How does a small protein grip a surface made mostly of strands and loops? This site on a DUF306 domain-containing protein from Terrabacter mixes long, positively charged arginines with acidic residues, greasy methionine and exposed backbone. A binder must cover the nonpolar parts while leaving the polar groups with partners or access to water.

The target sequence: MVDEVLAGTTWVVEQVGGVVTTDPRPQLSFDAEGRVTGSTGVNRVMGRYEAADGMLAVLDAATTRMAGPPEAMEQEQRLLAVLSEPQPLVVDGDHLRLGDAETVALLARPAGT

The starting design, an 85-residue minibinder: SNYLAENFYELMKENLEEAAKHLRSKGASEEDVEYFKKGLEAFGEKGTASKRFVKLVKILMSEDDGFIYTTNRDKLLEYLEKLAQ

All structures and binding changes here are computed, not measured. Each trial alters the current lead, initially the starting design, and is compared with it.

## Trial 1: position 3

What is the predicted verdict on Tyr3→Arg?

Result: Neutral. In the binder's first helix, Tyr3 hydrogen-bonds to the backbone of target Glu33 and rests against target Arg48. Arginine keeps both contacts, and bringing its positive charge near target Arg35 has no evident net cost. The lead is unchanged.

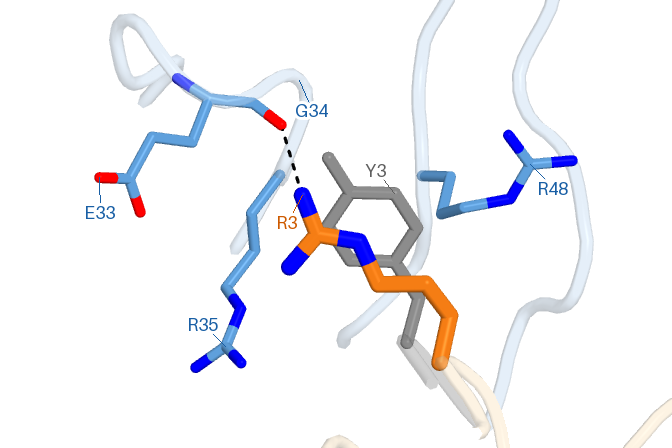
Tyr3→Arg beside target Glu33, Gly34, Arg35 and Arg48, with the old side chain in grey, the new one in orange and target residues in blue. Here and below, any dashes link polar atoms that lie close in one sampled model; the text goes by what most predictions agree on, which may be fewer bonds.

## Trial 2: position 14

How does Glu14→Leu affect the predicted favourability of binding?

Result: It goes down. Glu14, on the same helix, forms a salt bridge with target Arg44. Leucine only grazes target Arg44 and Met46, so the swap appears to give up a charge pair for very little packing. Glu14 stays.

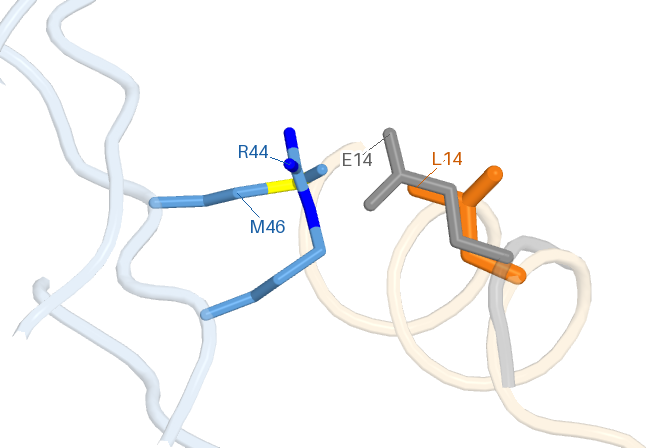
Glu14→Leu with target Arg44 and Met46.

## Trial 3: position 15

Is Asn15→His expected to improve or spoil binding?

Result: It seems to do neither. Both side chains reach from the helix to target Thr64. Elsewhere, binder Thr71 gains packing against target Ala61 while binder Thr70 loses its hydrogen bond to that residue's backbone, perhaps an even trade. The lead keeps Asn15.

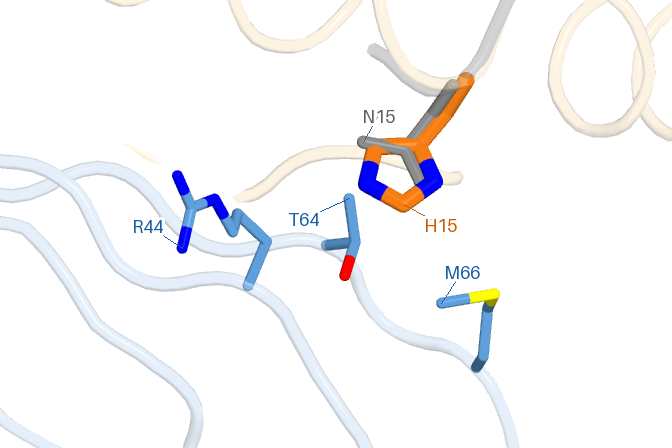
Asn15→His with target Arg44, Thr64 and Met66.

## Trial 4: position 67

What is the predicted verdict on Phe67→Asp?

Result: Strongly detrimental. Phe67, in the binder's first strand, lays its ring against target Thr64 and pairs its backbone with target Arg65. The aspartate variant cannot be placed reliably on the target, so its contacts are unknown. Replacing a nonpolar ring with a small charged group plausibly undermines this strand pairing. Phe67 stays.

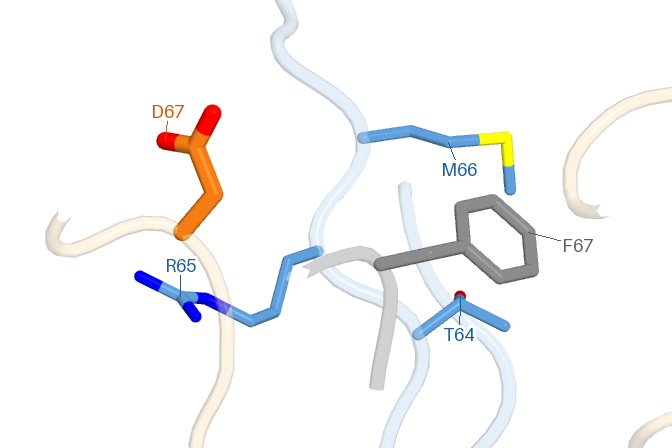
Phe67→Asp with target Thr64, Arg65 and Met66, the variant laid onto the earlier design's pose.

## Trial 5: position 3

What does Tyr3→Thr do to the predicted favourability of binding?

Result: It is essentially unaffected. The shorter threonine still touches target Arg48 but loses the hydrogen bond to the backbone of target Glu33, which suggests that this bond contributes little. The swap is not kept.

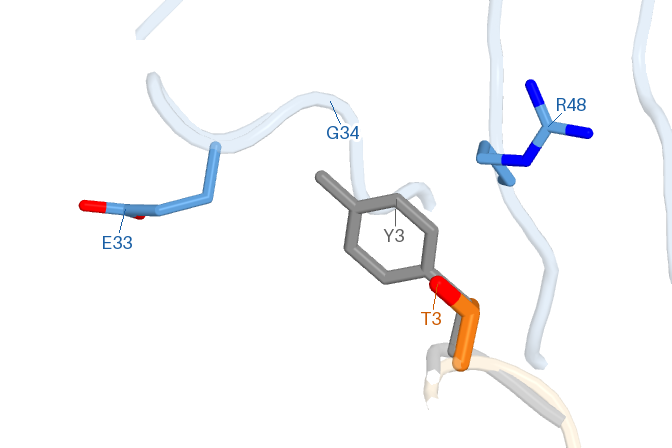
Tyr3→Thr with target Glu33, Gly34 and Arg48.

## Trial 6: position 10

Should we expect Glu10→Arg to improve or spoil binding?

Result: Neither, it seems. Both residues lean from the binder's helix onto target Met46, although arginine also puts a like charge near target Arg35. Since reversing the charge matters so little, the shared contact with methionine may be what counts. The lead is unchanged.

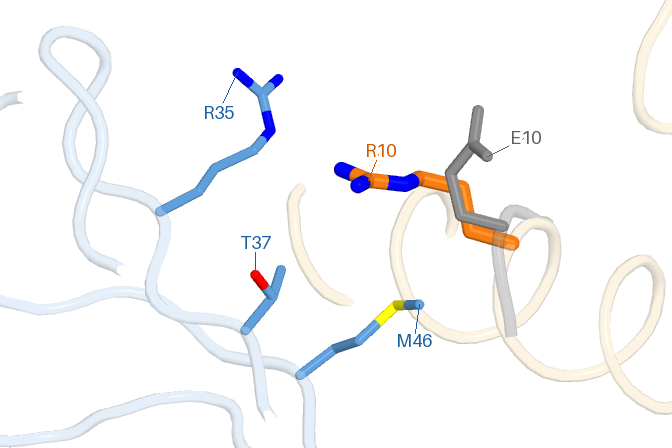
Glu10→Arg with target Arg35, Thr37 and Met46.

## Trial 7: position 65

What is the predicted verdict on Asp65→Pro?

Result: Detrimental. Binder Asp65, in the loop before the strand, only brushes target Arg65. Proline makes no lasting target contact, and binder Ser62 loses its backbone hydrogen bond to that arginine. Proline restricts backbone angles and may bend the loop out of its binding shape. Asp65 stays.

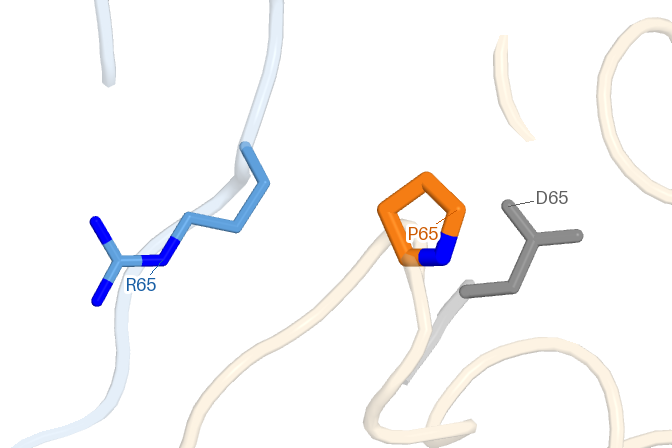
Binder Asp65→Pro with target Arg65.

## Trial 8: position 11

How does the predicted favourability of binding respond to Leu11→Met?

Result: It hardly moves. Leu11 projects from the helix into a patch formed by target Arg44, Met46, Ala62, Thr63 and Thr64. Methionine, similarly sized and nonpolar, covers the same patch and also reaches target Val45, with no clear benefit. The lead keeps leucine.

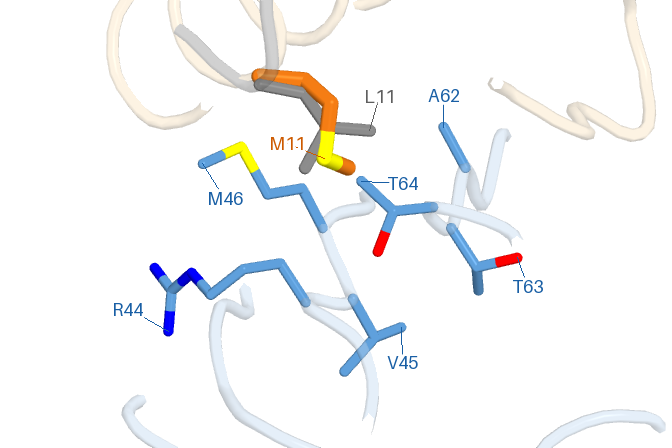
Leu11→Met with target Arg44, Val45, Met46, Ala62, Thr63 and Thr64.

## Trial 9: position 67

Is Phe67→Trp predicted to improve or spoil binding?

Result: It spoils it badly. Phenylalanine sits against target Thr64 and pairs with the backbone of target Arg65, but the tryptophan variant has no trustworthy bound structure. With aspartate also costly, the position seems to need a nonpolar group of the right size and shape. Phe67 remains.

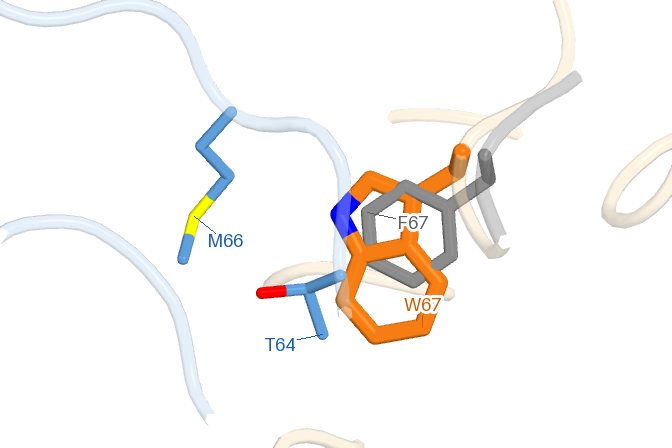
Phe67→Trp with target Thr64 and Met66.

## Trial 10: position 15

What is the predicted verdict on Asn15→Trp?

Result: Detrimental. Tryptophan extends the contact from target Thr64 to Arg44 and Thr63. However, binder Tyr3 loses its hydrogen bond to target Glu33, binder Asn7 leaves target Met46, and binder Leu11 leaves target Arg44. Where histidine fits, the larger ring system seems to shift the helix. Asn15 stays.

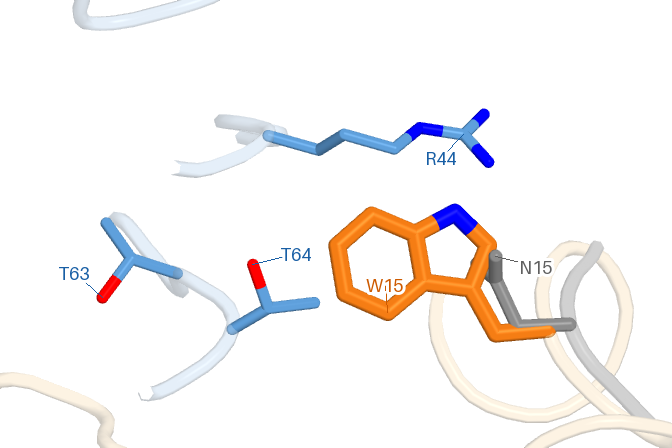
Asn15→Trp with target Arg44, Thr63 and Thr64, the old binder laid onto the new pose.

## Trial 11: position 11

How is the predicted favourability of binding affected by Leu11→Asp?

Result: It falls sharply. Leucine covers the patch around target Met46 and Ala62, whereas the aspartate variant yields no dependable placement. Because methionine is tolerated, the likely problem is lost nonpolar bulk plus the cost of pulling a charge out of water. Leu11 is retained.

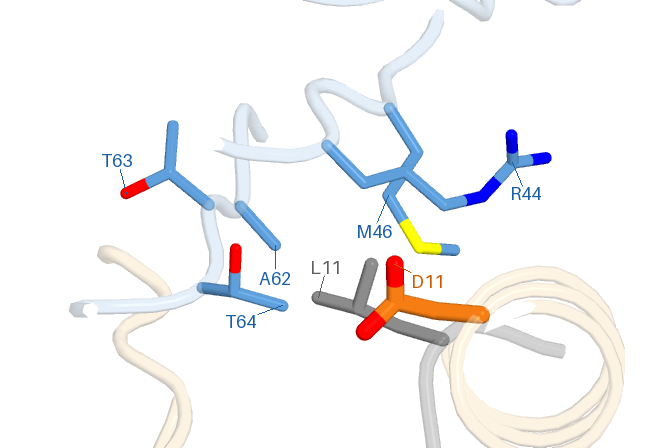
Leu11→Asp with target Arg44, Met46, Ala62, Thr63 and Thr64.

## Trial 12: position 63

Does Glu63→Pro tend to improve or spoil modelled binding?

Result: It seems to do neither. Glu63, in the binder's loop, makes only glancing contact with target Arg65, while the proline's backbone hydrogen-bonds to it. This part of the loop apparently accepts a rigid residue more readily than binder position 65 does. The swap is not adopted.

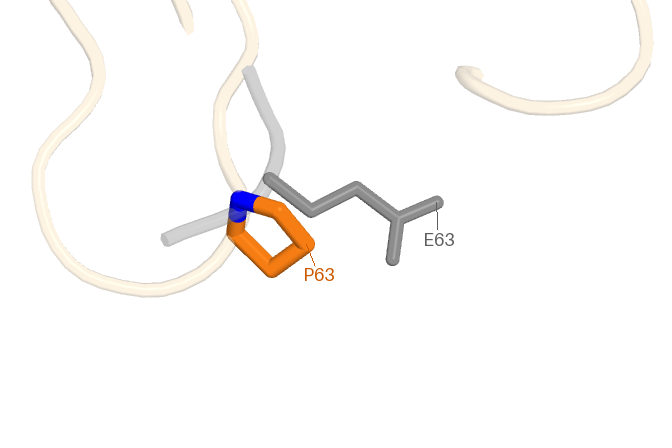
Glu63→Pro, with no target residue close enough to be drawn.

## Trial 13: positions 10 and 69

What is the predicted verdict on Glu10→Leu + Tyr69→Arg?

Result: Beneficial. On the helix, Leu10 keeps the contact with target Met46, a natural partner for a nonpolar side chain. On the strand, Arg69 preserves tyrosine's backbone pairing with target Thr63 and its packing against target Arg65, despite the like charges. Binder Thr71 gains packing on target Ala61, while binder Ile68 loses packing on target Thr64 and binder Thr70 loses its bond to the Ala61 backbone.

These contacts do not clearly explain the gain, and neither swap is tested alone, so the credit cannot be divided. Both enter the current lead.

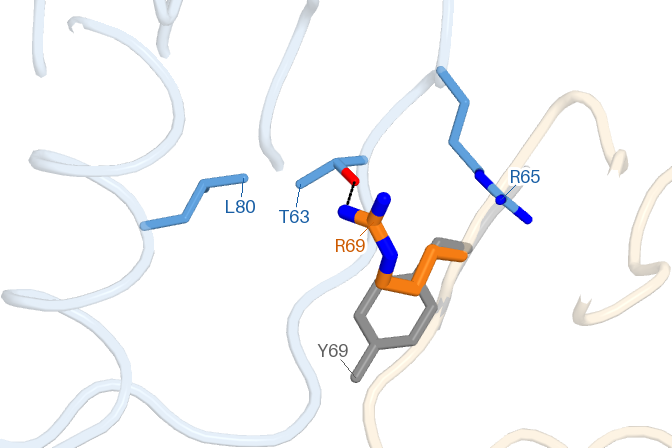
Tyr69→Arg with target Thr63, Arg65 and Leu80.

## Trial 14: position 3

What happens to the predicted favourability of binding with Tyr3→Trp?

Result: It rises substantially. Tryptophan gives up the hydrogen bond to target Glu33 and spreads across target Glu33, Gly34, Arg35, Arg48 and Asp60. Binder Asn7 also gains contact with target Gly47, and binder Leu10 with target Arg35.

A broad aromatic face suits exposed glycine backbone and the flat ends of arginines. That wider coverage, which neither arginine nor threonine provided in the earlier lead, probably explains the gain. Trp3 is carried forward.

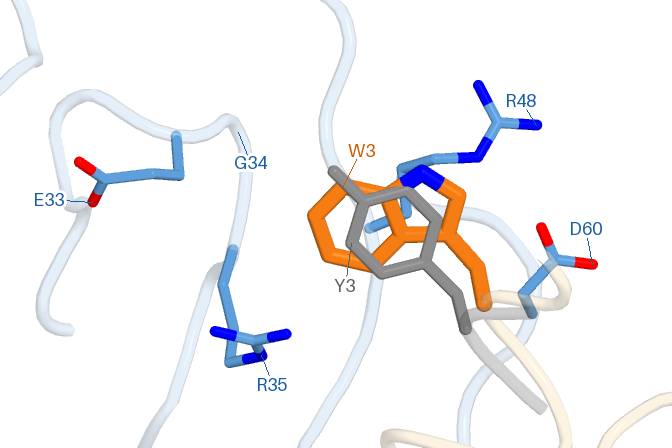
Tyr3→Trp with target Glu33, Gly34, Arg35, Arg48 and Asp60.

## Trial 15: position 69

Is Arg69→Trp expected to improve or spoil binding?

Result: It tends to spoil it. Tryptophan keeps the backbone pairing with target Thr63 and the packing against target Arg65, and it removes the like-charge encounter. The contacts therefore offer no explanation for the decline. Arg69 stays.

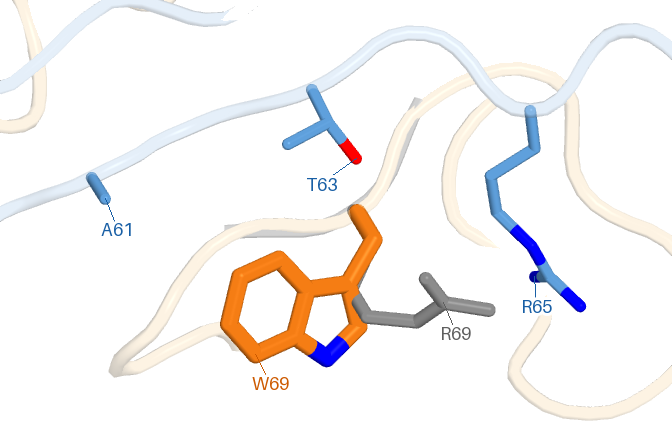
Arg69→Trp with target Ala61, Thr63 and Arg65.

## Trial 16: position 68

What is the predicted verdict on Ile68→Val?

Result: Beneficial. Both residues, in the binder's strand, only skim target Ala62, Thr63, Thr64 and Arg65, so the contacts do not account for the gain. Valine keeps the branched shape that suits strands and, being a carbon smaller, might let this one settle better. Val68 joins the current lead.

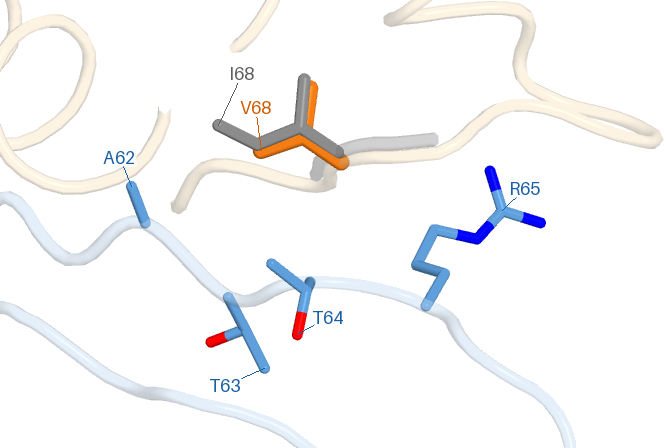
Ile68→Val with target Ala62, Thr63, Thr64 and Arg65.

## Trial 17: position 66

How does Gly66→Tyr change the predicted favourability of binding?

Result: It drops steeply. Gly66, just before the binder's strand, has little contact with target Arg65. Tyrosine adds packing and a backbone hydrogen bond there, and binder Asp65 gains a salt bridge to the same arginine. Yet binder Ser62, Glu63 and Asp64 all lose their backbone hydrogen bonds to it. Glycine probably permits a turn that holds this arginine better than the new contacts can. Gly66 stays.

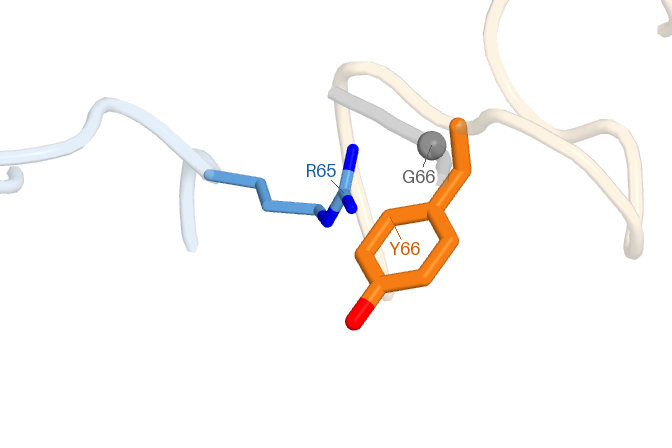
Gly66→Tyr with target Arg65.

## The resulting design

The best design is the lead from trial 16, carrying Tyr3→Trp + Glu10→Leu + Ile68→Val + Tyr69→Arg. It is predicted to bind far better than the start, and its interface is modelled with confidence.

Its sequence: SNWLAENFYLLMKENLEEAAKHLRSKGASEEDVEYFKKGLEAFGEKGTASKRFVKLVKILMSEDDGFVRTTNRDKLLEYLEKLAQ

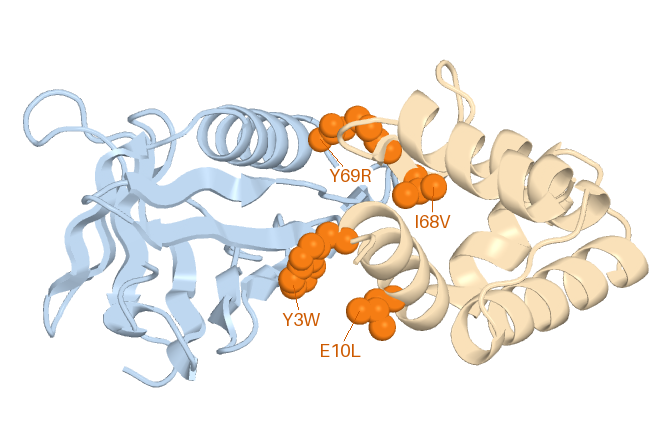
The final complex, with the target in pale blue, the binder in pale orange and the side chains that differ from the start as orange spheres.

## What this target wants

Along the binder's helix, the predictions favour a broad tryptophan at position 3 over target Gly34, Arg35 and Arg48. They favour leucine or methionine at 11 in the patch around target Met46 and Ala62, glutamate at 14 opposite target Arg44, and a modest side chain at 15.

Along the binder's strand, they favour backbone pairing with target Arg65, Thr63 and Ala61 through positions 67, 69 and 71, with phenylalanine at 67 and valine at 68. Leu10 and Arg69 are favoured as a pair, and arginine is preferred to tryptophan at 69. The preceding loop should keep Gly66 and offer its backbone to target Arg65.

The predictions argue against aspartate at binder position 11 or 67, leucine at 14, tryptophan at 15, 67 or 69, proline at 65 and tyrosine at 66. Extra bulk appears to pay only where it adds coverage without displacing the contacts already in place.